Side-chain changes in a minibinder against TsaE

The target was the bacterial tRNA threonylcarbamoyladenosine biosynthesis protein TsaE.

Target sequence: MIVQGKQFALLLKDLEKTRAFGRHLGEMAMPGDVICLEGDLGAGKTTLTQAIALGLEVPDAQYVTSPSFAIFHEYPGRIPLYHMDFYRLHDASEIADLGLDEYFSLSGLTVIEWPIRAAGLLPSDRLLIEIVNPGDDSRVIHCTCTERWEDRMANLLRIHHGFILAEG

Starting binder sequence: QNYGIRVYIPEDATEDELKENLKEAKPILRYLEREVKRLRKKLEDGDDDAEETARNLRIVEKALPAIQALVRELERRLQ

Here is the predicted structure of the unmutated complex.
């Protein structure tokens, strides 16, 4: 698959670094962007989404919560934030039946938790973020991105120490 | 394995920043090594929640070689 893209890994040593990373993602987000978040429960997906929301200038971003039960929340900001959680869905047909895939091309940023449920519907041009919590305040972040994300991620690499660029 | 992994550390990173990152990265490397073994054994033993365990293993298996490469490069820069 050509769009397996550039891979980056970051060691975010504490919560402040994680929030800064998320804020920068939100600041550079453009209409039609899709970010997919993967990680175990407690990995920090909600914390990262709150930081992204802060970067998008979402009012009261600290109250952005996983839409898990509701599947989808929309927030106003510099561009709209479409926050989706597919945990309770079984497959892509349910997502399509709800019309949620239509948001991927709208003029906002879509942040998706549990993206595996949407396999086949996700745009090929997306940012995948996989989060490991090793049991302290640090996080290991593995990012897979396509061409539209590559230049913007270069800016983030200058800000965050200990990053890895993988080709594969 | 670390095939195709490149590590970028900012050229202007200070020696203290390199040491701090290395101090943080080594325990994380050991954790990831243990976690891969734990999750693999959990799957081999017939885990009731095998799909979720396999997903978590895949994520940790991606992180391990990245952290290995990071530690190696931090040590190289500090020599």
């Amino acid at each position: 698959m050509i769009v397996q893209g550039k891979q980056f890994a970051l060691l975010l040593k504490d919560l402040e670094k994680t929030r800064a990373f998320g804020r920068h993602l939100g600041e550079m987000a453009m209409p039609g962007d899709v970010i997919c978040l993967e990680g175990d429960l407690g990995a920090g997906k909600t914390t990262l989404t709150q930081a992204i929301a802060l970067g998008l200038e979402v009012p009261d971003a600290q109250y952005v919560t996983s839409p898990s039960f509701a599947i989808f929340h929309e927030y106003p900001g510099r561009i709209p934030l479409y926050h989706m959680d597919f945990y309770r869905l079984h497959d892509a047909s349910e997502i399509a039946d709800l019309g949620l895939d239509e948001y991927f091309s709208l003029s906002g940023l879509t942040v998706i938790e549990w993206p595996i449920r949407a396999a086949g519907l996700l745009p090929s041009d997306r940012l995948l973020i996989e989060i490991v919590n090793p049991g302290d305040d640090s996080r290991v972040i593995h990012c897979t991105c396509t061409e539209r994300w590559e230049d913007r991620m270069a800016n983030l690499l200058r800000i965050h120490h200990g990053f890895i660029l993988a080709e594969g | 394995q670390n095939y195709g992994i490149r590590v970028y550390i900012p050229e202007d990173a200070t020696e203290d920043e390199l040491k701090e990152n290395l101090k943080e990265a080594k325990p994380i490397l050991r954790y990831l090594e243990r976690e891969v073994k734990r999750l693999r054994k959990k799957l081999e033993d017939g885990d009731d929640d095998a799909e979720e365990t396999a997903r978590n293993l895949r994520i940790v298996e991606k992180a391990l070689p990245a952290i290995q490469a990071l530690v190696r490069e931090l040590e190289r820069r500090l020599q």

All structures here were modeled, and the effects on binding are estimates from them that have not been tested experimentally.

Round 1. Three changes in the binder's second helix, p.Arg55Lys, p.Arg58Glu and p.Ala66Thr, gave a poorer predicted binder than the start, which remained the current lead. Arg55 and Arg58 had formed salt bridges with target Glu38 and Glu130, respectively, while Ala66 had grazed target Ala9 and Ile164. A glutamate facing Glu130 may have been repelled, but the variant could not be placed reliably enough to tell.

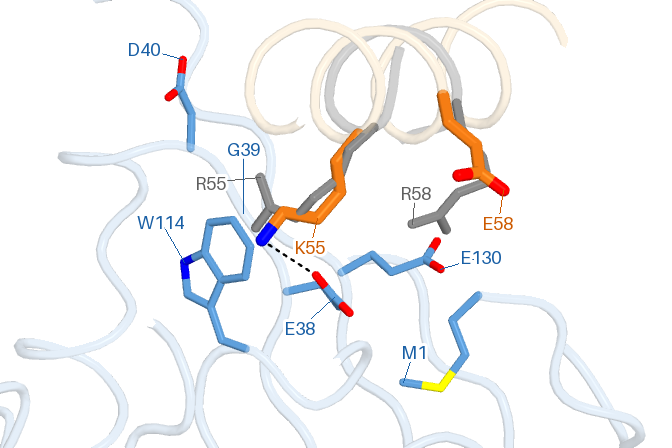
Changes p.Arg55Lys and p.Arg58Glu near target Glu38, Trp114 and Glu130, with old side chains gray, new ones orange and target residues blue. Only one of the repeated predictions is pictured each time, with dashes for its possible hydrogen bonds; only those that persist from model to model count as bonds in the text.

Round 2. With p.Ala13Glu, p.Ile28Met and p.Asn56Leu, predicted affinity was lower, and the set was dropped. Ile28, in the first helix, had rested against target Leu11 and Pro134, and Asn56, in the second, had hydrogen-bonded to target Asp40. Loop residue Ala13 had no steady partner. Leucine cannot make that hydrogen bond, but with no dependable model of the new complex, the cause stayed open.

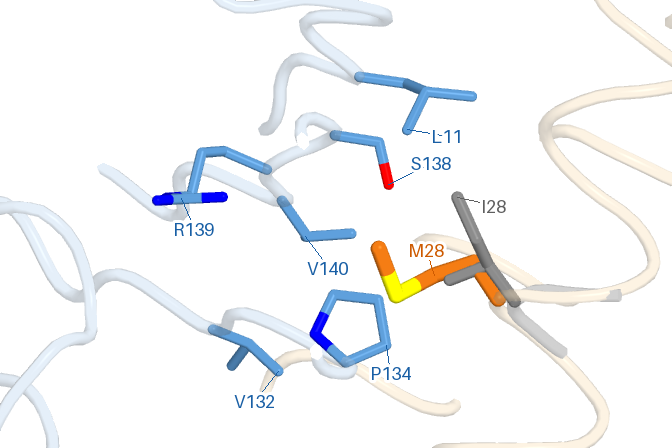
Change p.Ile28Met beside target Leu11, Pro134 and Val140.

Round 3. The pair p.Asn21Asp and p.Ala50Pro outperformed the start in silico and became the current lead. Where Asn21 had no regular contact, Asp21 made a salt bridge from the first helix to target Lys13, replacing one from binder Glu20. Position 50, in the second helix, stayed out of contact. Binder Arg6 and Arg55 each lost a polar interaction, so the contacts did not clearly explain the gain.

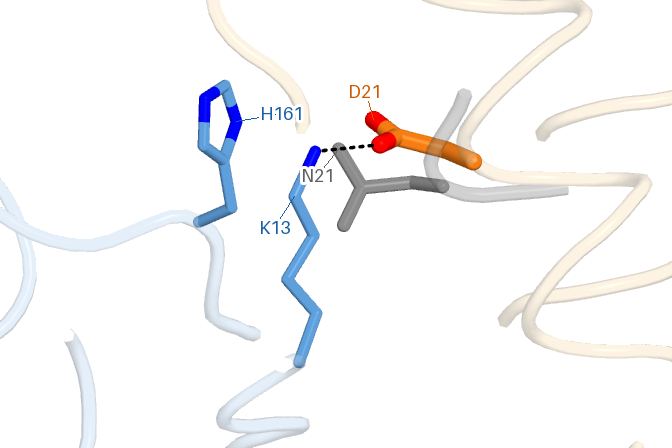
Change p.Asn21Asp with target Lys13 and His161.

Round 4. Combining p.Tyr3Glu, p.Val7Tyr and p.Tyr31Gln made the design far less likely to bind, by the model, and none was kept. Val7, on the binder's strand, had lain against target Phe163. Tyr31 had covered target Pro134 and hydrogen-bonded to the Asn133 backbone, whereas Tyr3 was peripheral. Crowding at 7 or loss of the ring at 31 could be responsible, though the variant's position was too uncertain to interpret.

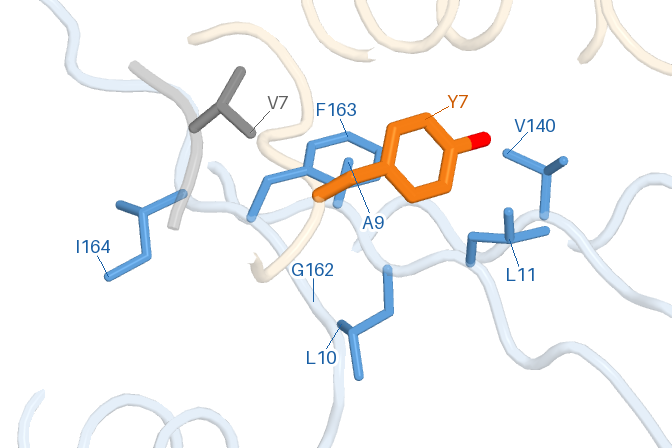
Change p.Val7Tyr, laid onto the earlier design's pose, near target Phe163 and Ile164.

Round 5. In the N-terminal loop, p.Gln1Asn and p.Tyr3Pro were predicted to be harmless but no help, so the current lead stood. The old residues had only brushed the target's tail at Glu167 and Gly168, and the new ones made no lasting contact. Binder Asn56 also lost its hydrogen bond to target Asp40, suggesting that these interactions mattered little.

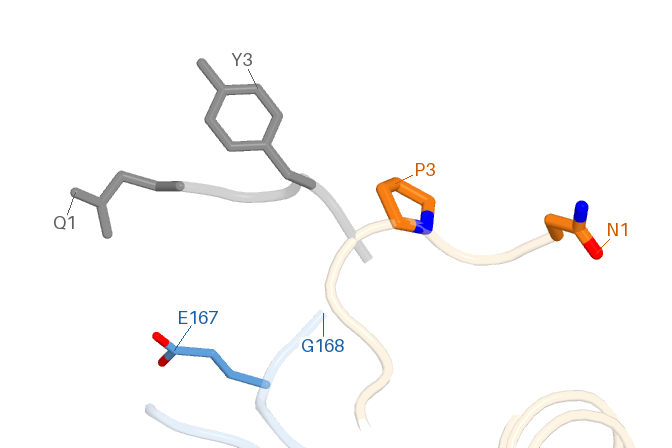
Changes p.Gln1Asn and p.Tyr3Pro by target Glu167 and Gly168.

Round 6. Pairing p.Tyr3Pro with p.Ala63Leu produced a better predicted binder, and both were carried forward. In the second helix, Ala63 had reached only target Val140, whereas leucine spanned Val132, Val140 and His142 on the target's sheet. Since Pro3 had appeared neutral in round 5, fuller burial of this surface was the likelier benefit in this setting. The binder also gained backbone hydrogen bonds along the target's C-terminal segment, while losing the salt bridge from its Asp21.

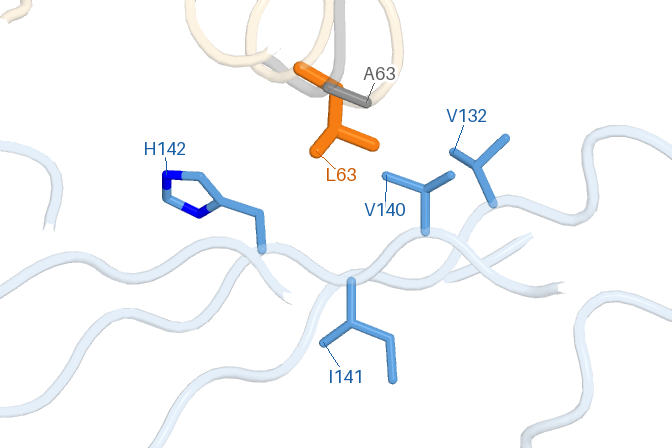
Change p.Ala63Leu against target Val132, Val140 and His142.

Round 7. Predicted affinity was higher with p.Ile5Tyr, p.Tyr31Phe and p.Arg55Gln, which all entered the current lead. On the strand, Tyr5 settled against target Ile164 and Ala166, where isoleucine had made only glancing contact. Phe31 lost the hydrogen bond to target Asn133 but kept Pro134 and added Val132. Gln55 gave up target Glu38 and Trp114 for Ile116. Added nonpolar contact may have outweighed the polar losses, but no change was isolated.

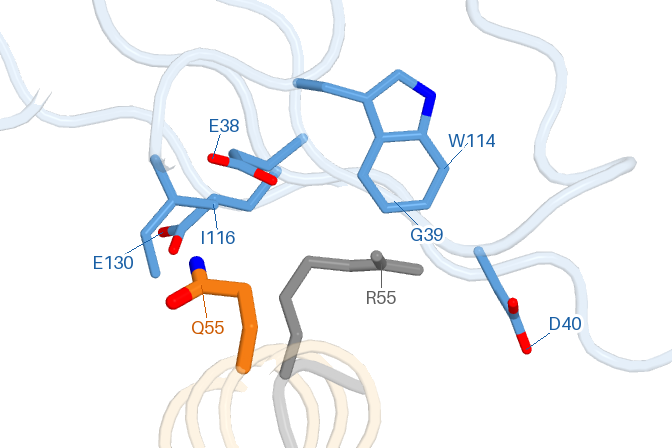
Change p.Arg55Gln among target Glu38, Trp114 and Ile116.

Round 8. The variant with p.Arg6Tyr and p.Leu63Phe badly underperformed in silico and was discarded. Tyr6 lost arginine's salt bridge to target Glu167, and its backbone hydrogen bond moved from target Leu165 to Ala166. Binder Tyr5 and Val7 both came off target Ile164. Phe63 kept leucine's partners and added target Glu130 and Ile141, so wider contact was no guarantee. Either the shifted strand or an oversized ring could have been the cost.

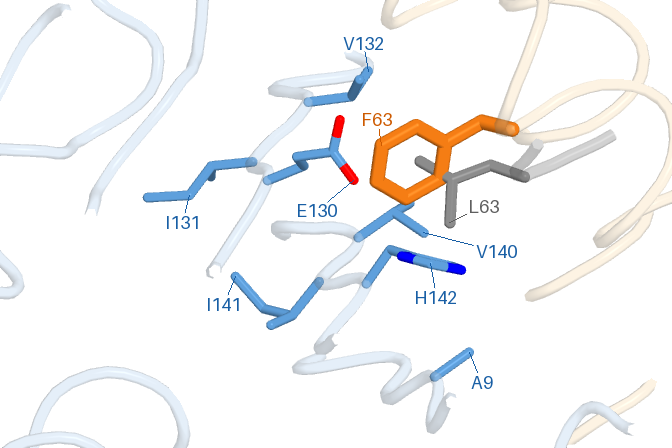
Change p.Leu63Phe over target Glu130, Val132, Val140 and His142.

Round 9. Together, p.Val7Glu, p.Glu17Asn and p.Ala66Leu were predicted to be very harmful and were not retained. Val7 and Ala66 had both leaned on target Ile164. Leu66 still did, but Glu7 scarcely reached it, and binder Tyr5 lost it too. Asn17, in the first helix, gave up only a faint contact with target His161. A carboxylate probably suited the hydrophobic patch poorly, although bulk at 66 may have contributed.

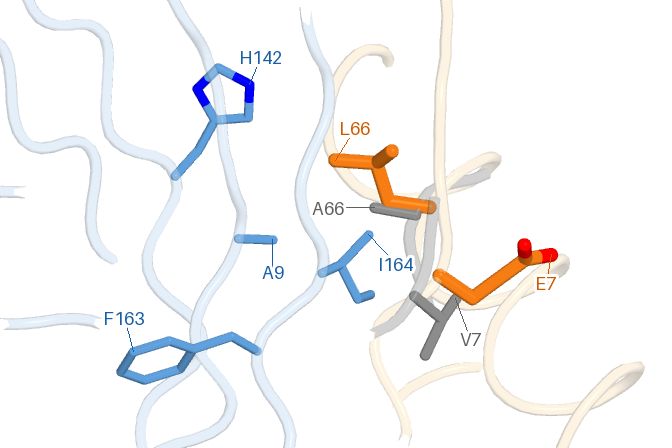
Changes p.Val7Glu and p.Ala66Leu around target Ala9, Phe163 and Ile164.

Round 10. Introducing p.Ala13Leu, p.Ile59Leu and p.Lys62Phe yielded a much poorer predicted binder, leaving the current lead in place. In the second helix, Phe62 stayed against target His142 and reached Gln7 and Ala166, but could not replace lysine's salt bridge to target Glu130. Leu59 shifted from target Glu38 toward Val132 and His142, and position 13 remained marginal. Depriving Glu130 of that positive partner was one plausible cause.

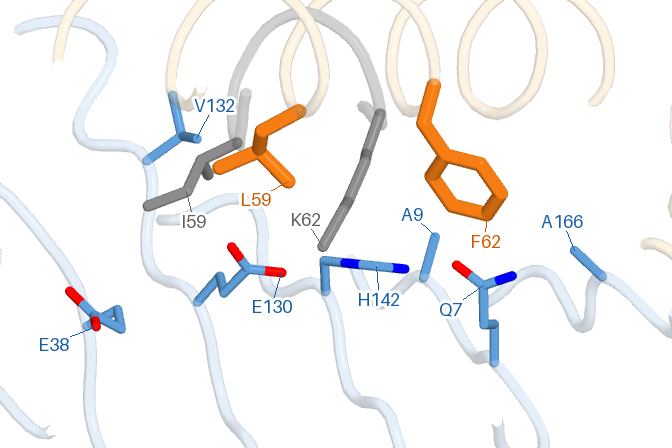
Changes p.Ile59Leu and p.Lys62Phe near target Glu38, Glu130 and His142.

Round 11. With p.Gly4Asn, p.Glu24Ile and p.Asn56Tyr, the design was more likely to bind, by the model, and became the current lead. In the first helix, Ile24 kept glutamate's contacts with target Leu11 and Lys13 while removing a negative charge near target Asp136, a reasonable but unisolated explanation. Asn4 preserved the backbone hydrogen bond to target Glu167, and Tyr56 met target Asp40 more loosely than asparagine had. Binder Asp21 regained its salt bridge to Lys13, and binder Leu70 its contact with Leu11.

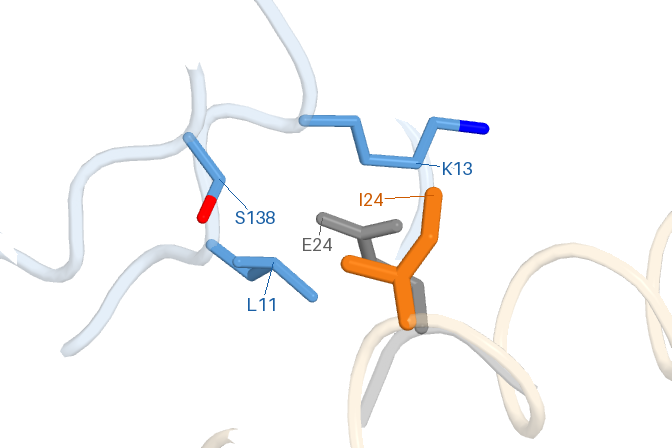
Change p.Glu24Ile next to target Leu11 and Lys13.

Round 12. Predicted affinity was far lower after p.Leu32Asn and p.Glu52Asp, and both were dropped. Second-helix Glu52 had lain against target Trp114, close to the like-charged Asp40, while Asp52 instead formed a salt bridge with target Arg117. Position 32 hardly met the target in either form, yet binder Ile24 and Ile28 both lost target Leu11. The polar Asn32 may have unsettled the first helix, or the Trp114 contact may have been worth more than the new bridge.

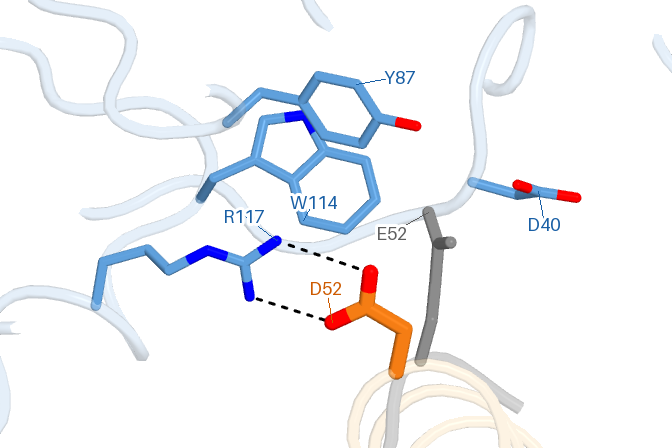
Change p.Glu52Asp with target Asp40, Trp114 and Arg117.

Round 13. The set p.Arg40Glu, p.Gln55Arg and p.Leu63Ala performed about as well as the current lead in silico and was not adopted. First-helix position 40 stayed clear of the target. Arg55 only skimmed target Glu38, to which Gln55 had by now been hydrogen-bonded, and Ala63 retreated to target Val140 alone. Leucine at 63 thus appeared dispensable in this combination, for reasons the contacts did not reveal.

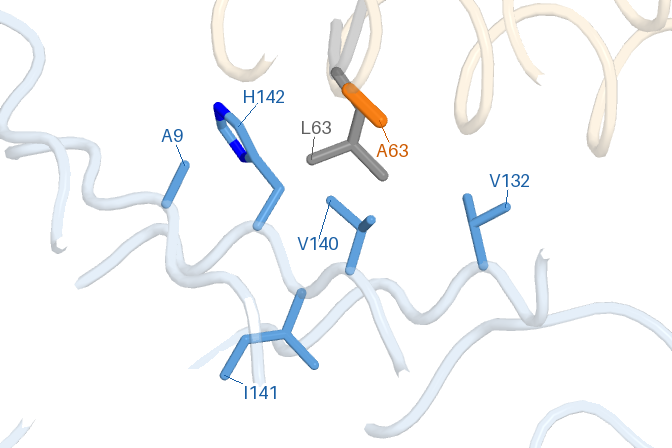
Change p.Leu63Ala facing target Val132, Val140 and His142.

Round 14. Making p.Arg6Leu and p.Leu32Phe left predicted affinity essentially unchanged, and the current lead was kept. Leu6 still made a backbone hydrogen bond, to target Ile164 in place of Leu165. Phe32 engaged target Val132 and Val140, where leucine had merely grazed Val132. Binder Tyr5, Tyr8 and Ile24 each lost packing, so gains and losses may have canceled.

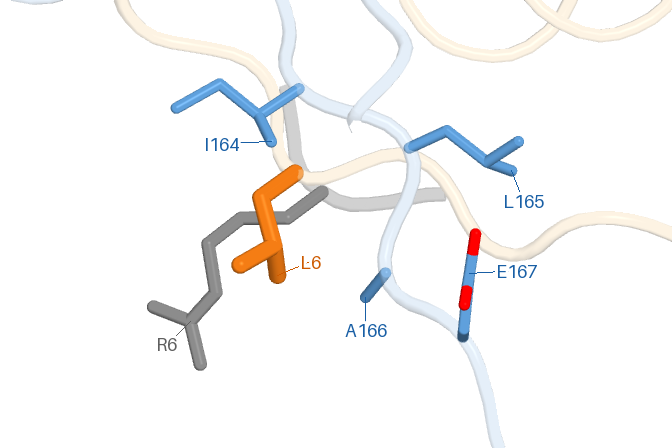
Change p.Arg6Leu along target Ile164 through Glu167.

Round 15. The combination of p.Arg6Tyr and p.Ile28Leu was a far poorer predicted binder and was set aside. Tyr6 lost the backbone hydrogen bond to target Leu165 and lay only loosely along that strand. Leu28 held target Pro134 and Val140 but let go of Leu11. Tyr6 had now appeared in two large predicted losses, which cast suspicion on it, although it was never tried alone.

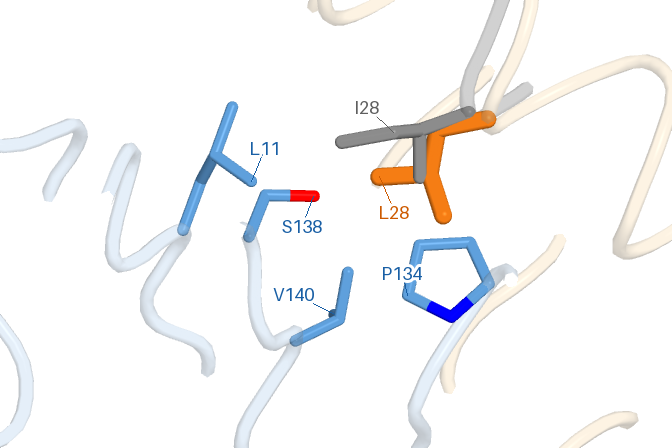
Change p.Ile28Leu among target Leu11, Pro134 and Val140.

Round 16. A design carrying p.Tyr5Glu, p.Ile28Val and p.Tyr56Gln underperformed in silico and went no further. Glu5 gave up the ring's packing against target Ile164 and Ala166. The shorter Val28 retained target Pro134 but reached neither Leu11 nor Val140, while position 56 remained at the fringe of target Asp40. Thinner hydrophobic coverage at 5 and 28 was the simplest reading.

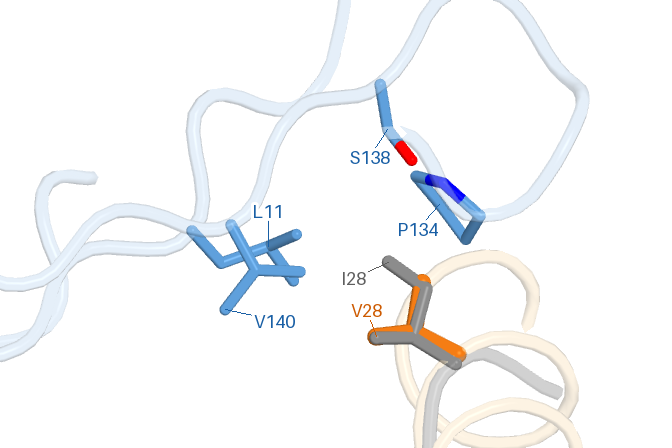
Change p.Ile28Val near target Leu11, Pro134 and Val140.

Round 17. Two loop changes, p.Asn4Ser and p.Ala13Phe, were predicted to be harmless, with no gain, and were not taken up. Ser4 made the same backbone hydrogen bond to target Glu167 as asparagine and glycine had, suggesting that the side chain mattered little. Phe13 pressed against target His161, which alanine had scarcely reached, to no evident benefit.

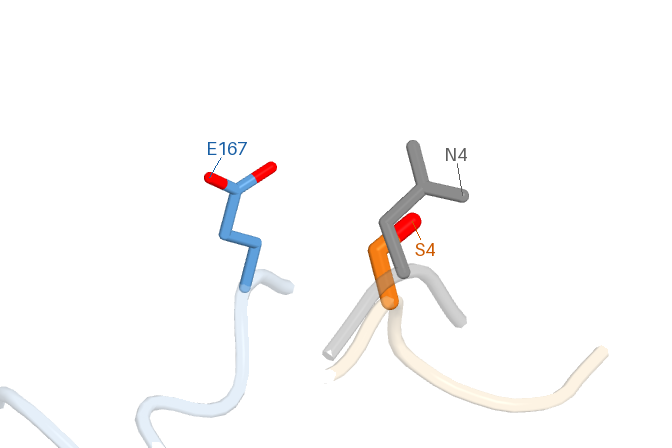
Change p.Asn4Ser beside target Glu167.

Round 18. The changes p.Tyr5Gln, p.Asp21Pro and p.Leu70Ile made binding less likely, by the model, and were rejected. Gln5 kept target Ala166 but exchanged Ile164 for Glu167. Pro21 touched target Ile164 but forfeited aspartate's salt bridge to target Lys13 and hydrogen bond to His161, and proline can also distort a helix. Second-helix Ile70 added target Leu165 and Ala166 to leucine's contacts, apparently without compensating.

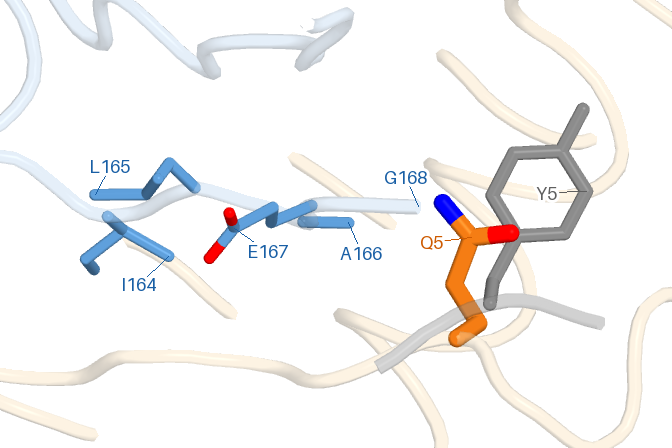
Change p.Tyr5Gln alongside target Ile164, Ala166 and Glu167.

The best design overall came from round 11 and was a far better predicted binder than the start, with a confidently modeled interface. It carried p.Tyr3Pro, p.Gly4Asn, p.Ile5Tyr, p.Asn21Asp, p.Glu24Ile, p.Tyr31Phe, p.Ala50Pro, p.Arg55Gln, p.Asn56Tyr and p.Ala63Leu.

Final binder sequence: QNPNYRVYIPEDATEDELKEDLKIAKPILRFLEREVKRLRKKLEDGDDDPEETAQYLRIVEKLLPAIQALVRELERRLQ

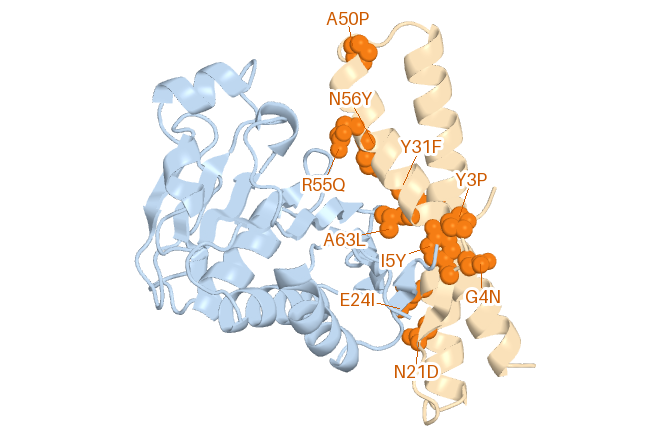
The final complex, with the target pale blue, the binder pale orange and side chains that differ from the start as orange spheres.

Because changes came in groups, the preferences at single positions remain inferences. The predictions favored a binder strand paired with the target's C-terminal strand, with tyrosine at 5 and valine at 7 covering target Ile164. They also favored hydrophobic helix faces: binder Ile24, Ile28 and Phe31 over target Leu11, Pro134 and Val140, joined by aliphatic residues at binder 59, 63, 66, 67 and 70, with leucine or alanine tolerated at 63. Around this core they favored complementary charges, with binder Asp21 facing target Lys13, and binder Arg58 and Lys62 facing the target's Glu38 and Glu130 patch. On the binder, the predictions argued against tyrosine at 6, acids at 5 or 7, replacing Ile28, removing the positive charge at 58 or 62, proline at 21, and Asn32 together with Asp52.